# A nanobody against a pentapeptide repeat-containing protein

Our target was a pentapeptide repeat-containing protein from Leucobacter sp. OH1287, possibly just one domain of it: MSMEKLTRSQVKYMVARARSEKRLVLFQDVDLSGVNLENLDLRKVTFRRVKLYDTVFNRSDLRNATFMDCDLTRANFSFVDARNIHIRWCVFDPERWRVSDTCRLGSCER

We started from this nanobody: DVQLQASGGGSVQAGGSLRLSCVASQNVSRFYFVGWYRQVPGSQRERVALIVGDDTTYAGSVEGRFTISRDNAKNSIYLQMNNLKPEDSAVYYCRAYGLSYYWGQGTQVTVSS

A model of the two together, with the target as the first chain:
Amino acid sequence: MSMEKLTRSQVKYMVARARSEKRLVLFQDVDLSGVNLENLDLRKVTFRRVKLYDTVFNRSDLRNATFMDCDLTRANFSFVDARNIHIRWCVFDPERWRVSDTCRLGSCER
Amino acid sequence: DVQLQASGGGSVQAGGSLRLSCVASQNVSRFYFVGWYRQVPGSQRERVALIVGDDTTYAGSVEGRFTISRDNAKNSIYLQMNNLKPEDSAVYYCRAYGLSYYWGQGTQVTVSS
């Protein structure tokens, strides 16, 4: 089953709408590969089974965000606020996992 | 659980028009995006049209000929198909996305030369 490829504008729309409805901000089974998600308030956002290949999170607020079963290969986390970020069962490039060197991680695992 | 009921398929000659309808068991305004997909036997389903918020997108092969719309008052999603071609023959499915994906039952469209 092919995943819907979303744009930055569509991501912003979904985040804003979920928050206005006081719902969990959840992206599930969508394709965000290569999407520019810089400078966004992504606190408490959950990404489950999301393609995040080459996705750019630079300078975004990811406090209490969750990544579950995602492809994070070549994703960029430079200058993110990653306090209490949860990353489970994700695929990523081991050589690019220097998140603890460039962000403040309260509960980062591995 | 969300139920989607698609209808409006049928047989037409090339150049003809059909309007597909998809009625949801929930308020369609609650979905983040809704769309129409089609499948020819032996192939994967392909996206035909999508609405996300106020934005619409179309497959290149149908742009200018098909129009997707949504009527929140009737909990319905439509696909107006004009200037139909034999290559548009397929089973058409509506799809909605909220917390997960929901599919309607398919409706057959057959376009003869």

Residues are numbered sequentially along each chain, without an antibody numbering scheme. All the structures and binding effects you will meet were computed, and none was measured.

The site took in a helical face of the target, including Gln10, Tyr13, Met14 and Arg17, a strand from Leu26 to Gln28, and loop residues such as Glu4, Arg23, Leu24, Asp29 and Val30. The nanobody's CDR1 and CDR2 lay against the helical face, while CDR3 followed the strand. The target's Glu4 formed salt bridges with the binder's Arg47 and Arg95 and a hydrogen bond with its Tyr37.

Each trial made one mutation in the best design so far, which I will call the parent.

## The helical face and the neighbouring strand

We began in CDR2 with p.Gly53Leu, where the glycine only grazed the target's Tyr13. Set against the parent, this variant was predicted to be a far weaker binder. No reliable pose emerged for it. Glycine takes little space and allows unusual backbone angles, and the loop may have needed either property.

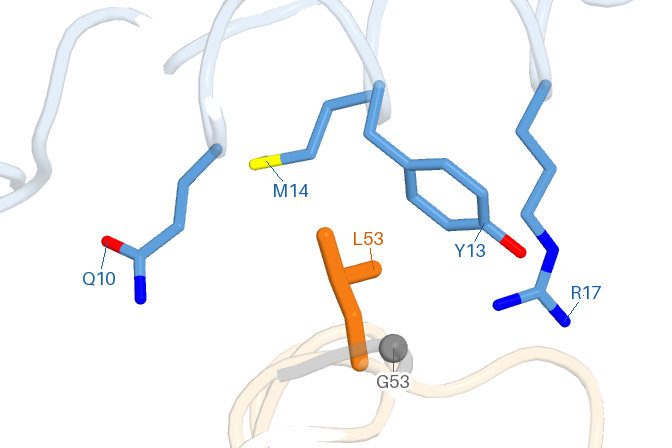
The p.Gly53Leu mutation near target Gln10, Tyr13, Met14 and Arg17, with the old side chain gray, the new one orange and target residues blue. Here and below, any dashes link polar atoms that lie close in one sampled model; the discussion ignores those that don't recur across predictions.

Next came p.Tyr32Phe in CDR1, where the tyrosine rested against the target's Met14 and Arg17. As a variant of the parent, it was a much weaker binder in the model, and it could not be placed with confidence. Only a hydroxyl had been removed, and that group had no evident hydrogen bond to the target, so the contacts did not explain the loss.

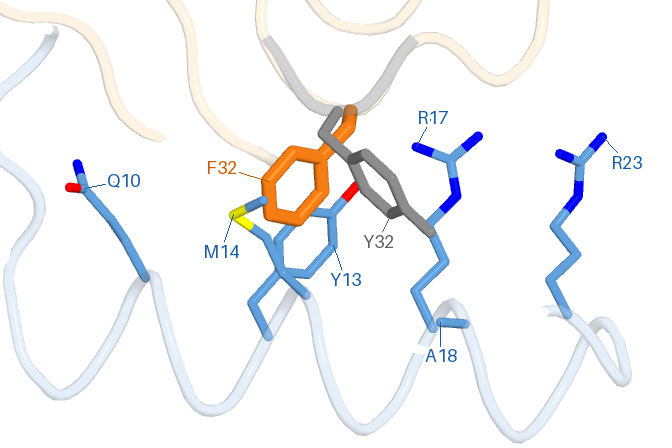
The p.Tyr32Phe variant laid onto the parent's pose, with target Tyr13, Met14, Arg17 and Ala18 among the residues shown.

In CDR3, p.Leu99Tyr replaced a leucine that hydrogen-bonded through its backbone to the target's Gln28. Given this mutation, predicted binding rose. The tyrosine kept that bond, lay against the target's Leu26 and hydrogen-bonded to the backbone of its Leu24, while the binder's Phe33 gained contact with target Met14. A ring with a polar tip probably suited a hydrophobic patch bordered by exposed backbone. This design became the parent.

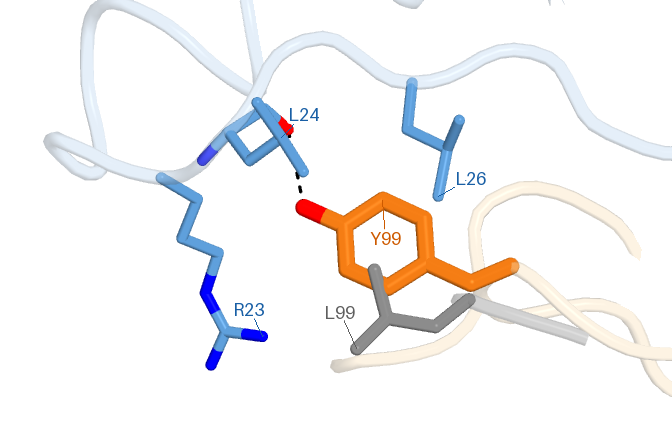
The p.Leu99Tyr mutation beside target Arg23, Leu24 and Leu26.

Back in CDR1, p.Tyr32Arg changed the tyrosine that now touched the target's Met14, Arg17 and Ala18. Compared with the parent, the variant was computed to bind far more weakly, and it had no dependable pose. A positive charge beside the target's Arg17 may have been unwelcome, although charge could not account for the earlier result with phenylalanine. The position seemed to call for tyrosine in particular.

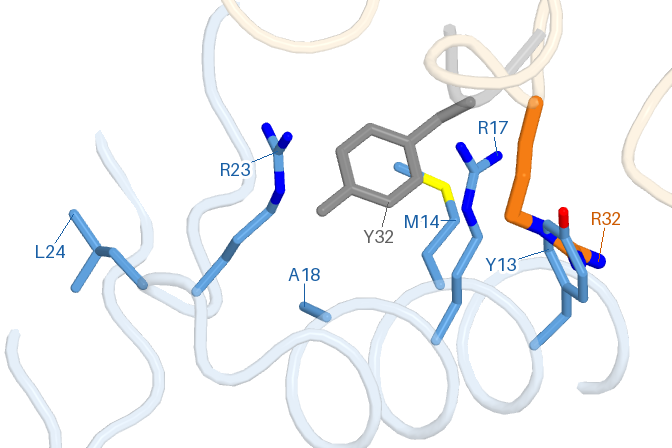
The p.Tyr32Arg variant laid onto the parent's pose, near target Met14, Arg17, Ala18 and Arg23.

## Along the strand with CDR3

The mutation p.Tyr97Val replaced a ring that packed against the target's Met14 and Val30 and hydrogen-bonded to the backbone of its Gln28. This version of the parent was expected to be a much weaker binder. The model found no convincing pose. Valine was presumably too short to span helix and strand, and its side chain could make no hydrogen bond.

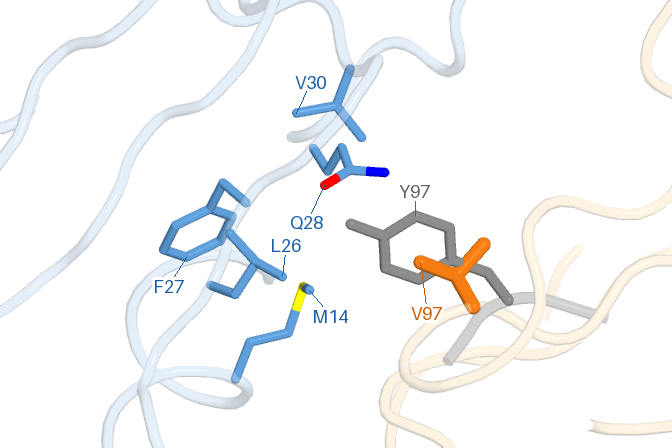
The p.Tyr97Val mutation among target Met14, Leu26, Phe27, Gln28 and Val30.

Further along the loop we had p.Tyr101His. This tyrosine lay against the target's Glu4 and Asp29 and hydrogen-bonded to the backbone of both. With the mutation, modelled binding dropped sharply. Histidine retained the Asp29 contacts and bonded to the backbone of target Gln28, but it lost Glu4. Elsewhere, the binder's Tyr99 gained packing on target Leu24, and its Phe33 left target Met14. The smaller ring apparently could not bridge the two target loops.

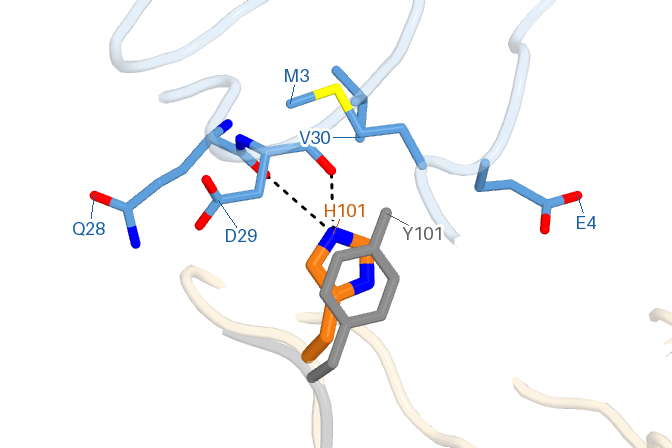
The p.Tyr101His mutation beside target Met3, Glu4, Gln28, Asp29 and Val30.

The mutation p.Tyr101Gln replaced that same tyrosine between the target's Glu4 and Asp29. Set against the parent, this variant was predicted to be a far weaker binder. Glutamine kept only the hydrogen bond to the Asp29 backbone, and the binder's Tyr99 and Phe33 changed contacts as they had with histidine. Both replacements gave up Glu4, which suggested that tyrosine's reach mattered here.

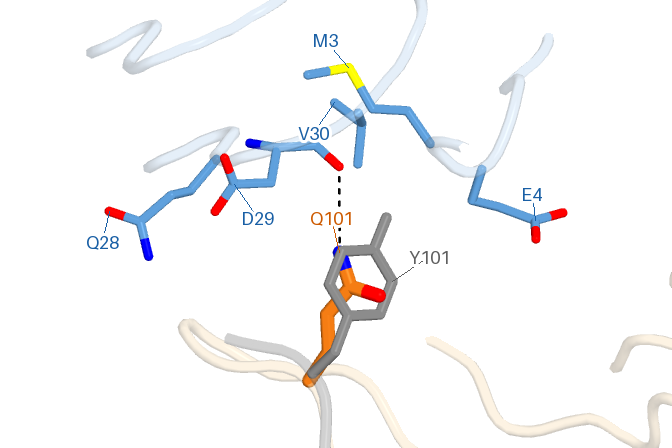
The p.Tyr101Gln mutation beside target Met3, Glu4, Gln28, Asp29 and Val30.

Then came p.Tyr99Gln, at the tyrosine that covered the target's Leu26 and hydrogen-bonded to its Leu24 and Gln28. As a variant of the parent, it was computed to be a weaker binder. Yet glutamine preserved all of those contacts, so they alone did not explain the difference. A broad, rigid ring may simply have covered Leu26 better than a flexible amide could.

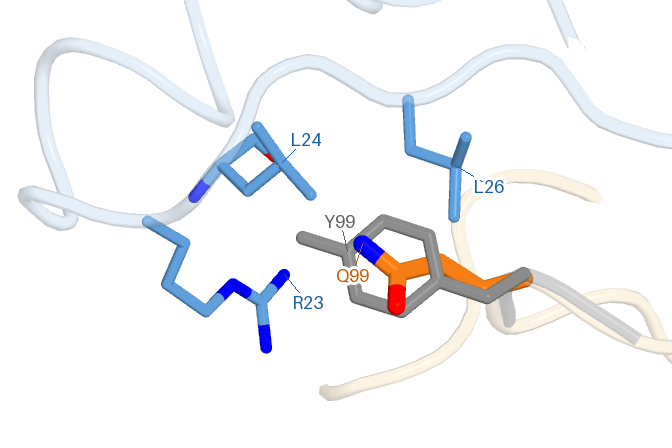
The p.Tyr99Gln mutation beside target Arg23, Leu24 and Leu26.

## Around the target's Arg17 and Glu4

In CDR1, p.Arg30Phe replaced an arginine that bonded through its backbone to the target's Arg17 and sat close to the like charge of its Arg23. Predicted binding stayed about level, and the parent was retained. Phenylalanine kept the backbone bond and removed the charge pairing, so I would infer that the repulsion had cost little.

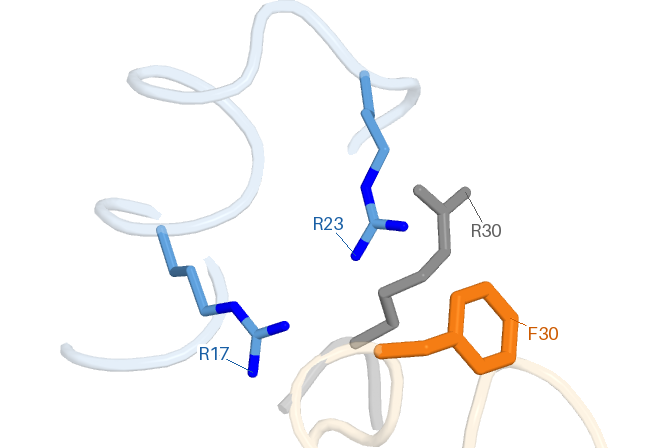
The p.Arg30Phe mutation near target Arg17 and Arg23.

At the base of CDR3, p.Arg95Pro replaced an arginine that made a salt bridge with the target's Glu4 and a hydrogen bond to the backbone of its Ser2. Beside the parent, the variant was a far weaker binder by prediction, and its pose was uncertain. Proline could supply neither interaction and might also have distorted the nanobody's backbone. This trial could not separate those effects.

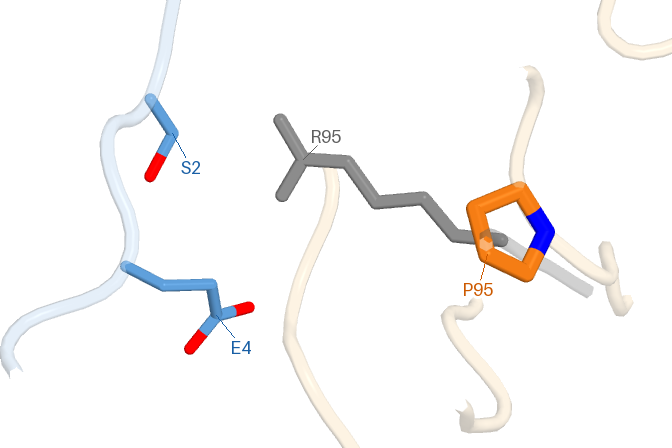
The p.Arg95Pro variant laid onto the parent's pose, with target Ser2 and Glu4.

We returned to CDR1 for p.Phe31Trp, where the phenylalanine met the target's Arg17 through a backbone hydrogen bond. This variant was modelled as about as effective a binder as the parent, which stayed in place. Tryptophan made the same bond and nothing more, probably because the side chain lay away from the target.

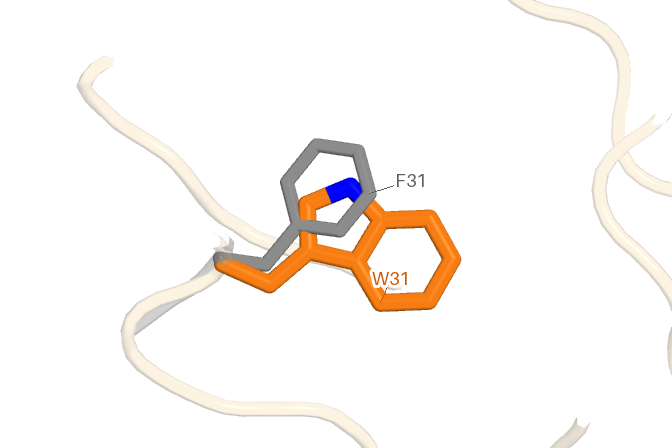
The p.Phe31Trp mutation, with no target residue close enough to be drawn.

The mutation p.Phe33Tyr added a hydroxyl to a CDR1 ring that nestled against the target's Glu4, Leu6 and Met14. Given that change, computed binding fell steeply, and no trustworthy pose remained. The hydroxyl may have been crowded or buried without a partner in this largely hydrophobic spot.

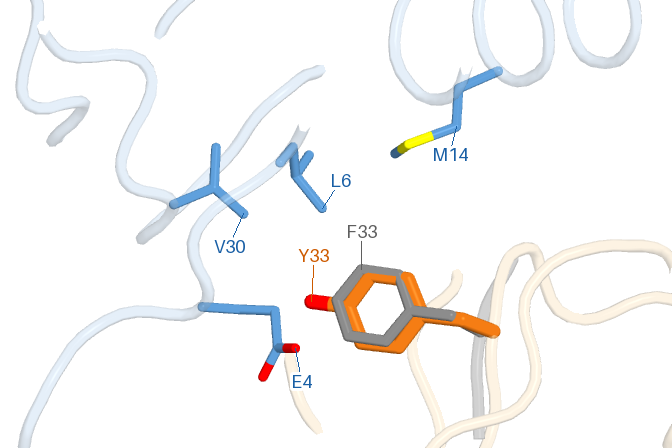
The p.Phe33Tyr mutation among target Glu4, Leu6, Met14 and Val30.

With p.Phe33Met, the same ring against the target's Glu4, Leu6 and Met14 gave way to a flexible chain. Set against the parent, the variant was predicted to be a roughly equivalent binder, and it was not carried forward. Methionine still touched Glu4 and Leu6, though not Met14. The position seemed to need a hydrophobic side chain that fitted, whether aromatic or not.

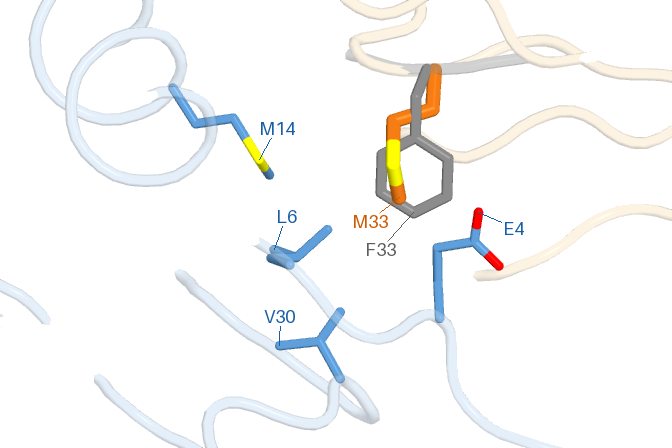
The p.Phe33Met mutation among target Glu4, Leu6, Met14 and Val30.

## Where CDR3 and CDR1 met the target

In p.Tyr97His we revisited the CDR3 tyrosine that touched the target's Met14 and Val30 and bonded to its Gln28 backbone. As a variant of the parent, this was expected to be a much weaker binder. Like the valine variant, it lacked a credible pose. Histidine offered a ring and a hydrogen-bonding group, but it probably fell short of tyrosine's length and hydrophobic surface.

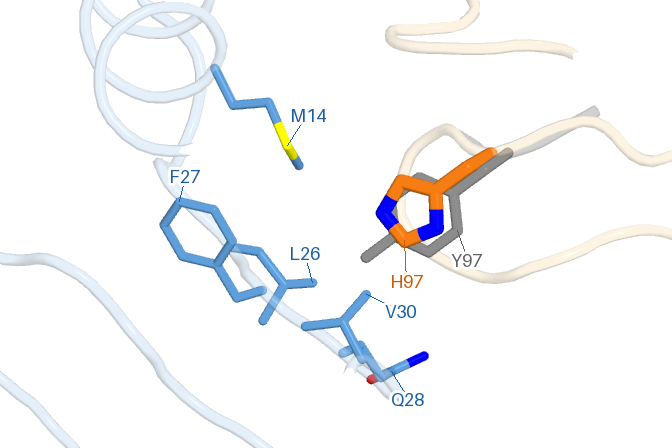
The p.Tyr97His mutation among target Met14, Leu26, Phe27, Gln28 and Val30.

In CDR1, p.Ser29Tyr replaced a serine whose backbone hydrogen-bonded to the target's Arg17. Modelled binding held roughly steady, so the parent stood. Tyrosine kept the bond and added no contact. As at binder positions 30 and 31, the main chain appeared to do the work.

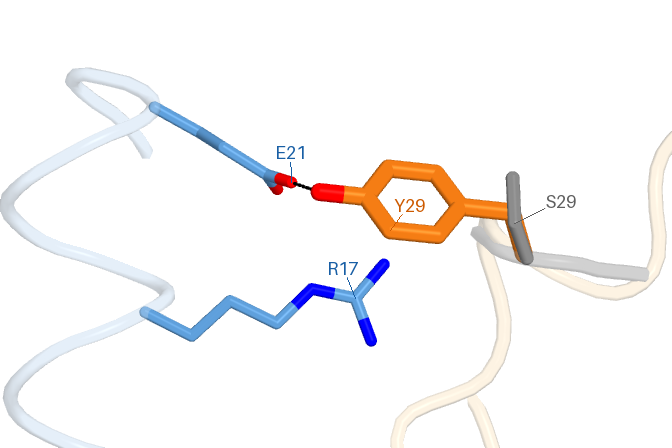
The p.Ser29Tyr mutation near target Arg17 and Glu21.

The mutation p.Tyr99Glu put an acid in place of the CDR3 ring that lay on the target's Leu26 and bonded to its Leu24 and Gln28. Compared with the parent, this variant was predicted to be a weaker binder. Only the backbone bond to Gln28 survived. The binder's Arg30 also lost its bond to target Arg17, and its Phe33 lost touch with target Met14. A carboxylate was probably a poor cover for leucine, and it could not donate a hydrogen bond as tyrosine and glutamine could.

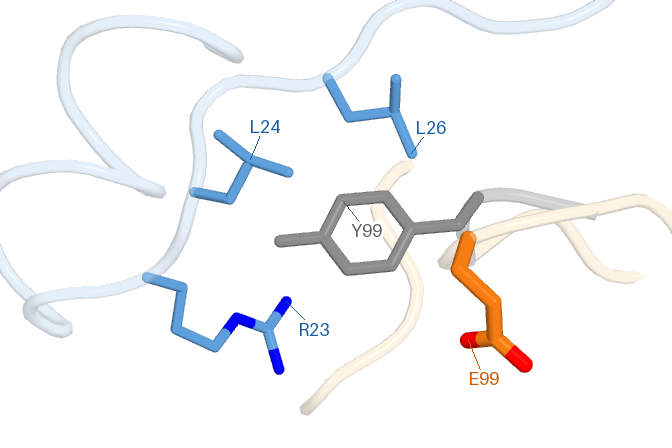
The p.Tyr99Glu mutation beside target Arg23, Leu24 and Leu26.

## CDR2 on the helix and CDR3 near the target's Arg23

In CDR2, p.Val52Phe replaced a valine that sat against the target's Gln10 and Tyr13. As a variant of the parent, it was computed to be a stronger binder. Phenylalanine kept those contacts and extended to the target's Leu6 and Met14. The binder's Phe33 gave up those same residues, and its Leu50 lost contact with target Glu4. The larger ring probably filled the hydrophobic surface well enough to outweigh these losses. This design became the parent.

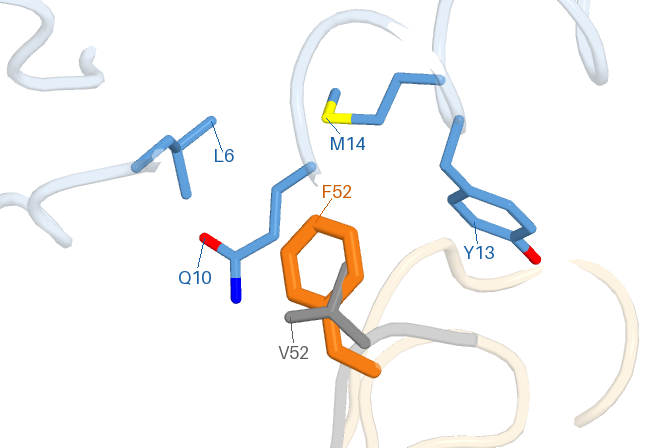
The p.Val52Phe mutation among target Leu6, Gln10, Tyr13 and Met14.

Next door, p.Gly53Asp replaced the glycine that just brushed the target's Tyr13. Given this mutation, predicted binding dropped. Aspartate did pack against Tyr13, but the binder's Phe52 lost its contact with target Leu6. Taken with the leucine result, this suggested that a side chain here disturbed how CDR2 sat on the helix.

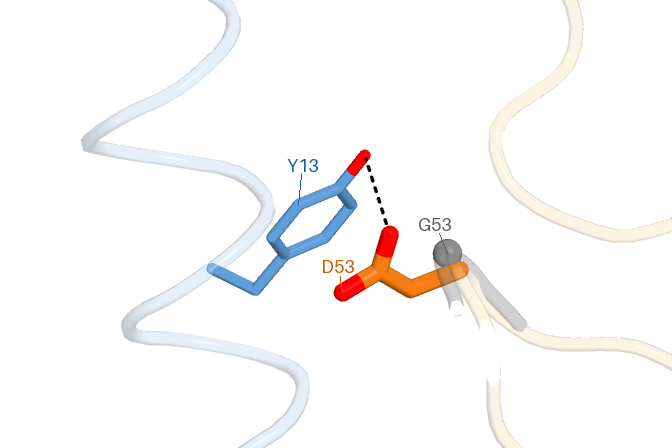
The p.Gly53Asp mutation beside target Tyr13.

In CDR3, p.Gly98Phe replaced a glycine that had no lasting contact with the target. Set against the parent, this variant was predicted to be a stronger binder. The new ring lay against the target's Arg23, and the binder's Tyr101 regained packing on target Glu4. Aromatic rings can pair well with arginine, along its aliphatic stem or through a cation–π interaction, and that may have helped here. This mutation was kept.

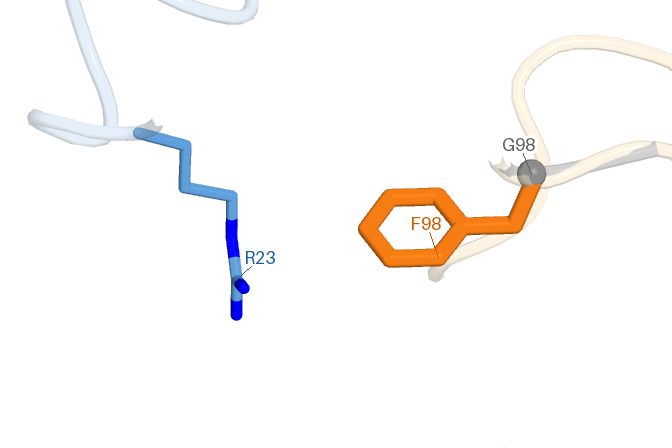
The p.Gly98Phe mutation beside target Arg23.

## The whole interface

The best design overall carried p.Val52Phe, p.Gly98Phe and p.Leu99Tyr. It was predicted to bind far better than the starting nanobody, and its interface was modelled with confidence.

Its sequence was: DVQLQASGGGSVQAGGSLRLSCVASQNVSRFYFVGWYRQVPGSQRERVALIFGDDTTYAGSVEGRFTISRDNAKNSIYLQMNNLKPEDSAVYYCRAYFYSYYWGQGTQVTVSS

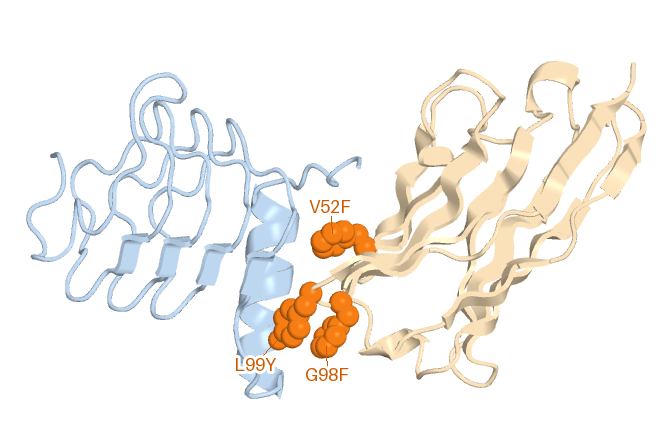
The whole final complex, with the target pale blue, the binder pale orange and side chains that differ from the start as orange spheres.

So what did this target want? The predictions favored aromatic side chains where they could reach its surface. That meant phenylalanine at binder position 52, over the target's Leu6, Gln10, Tyr13 and Met14, and at position 98, against its Arg23. They favored tyrosine at binder positions 97, 99 and 101, combining packing with hydrogen bonds to the target's backbone, and at position 32, against its Met14 and Arg17.

Around the target's Glu4, they favored keeping the binder's Arg95. Its Arg47 and Tyr37 also engaged that acid, though neither was varied. Binder position 33 accepted phenylalanine or methionine, while positions 29 to 31 held the target's Arg17 through their backbone and took aromatic replacements with little predicted effect.

On the binder, the predictions argued against replacing Gly53, adding a hydroxyl at 33, removing the hydroxyl or adding a positive charge at 32, putting proline at 95, and exchanging the tyrosines at 97, 99 and 101 for smaller or charged residues.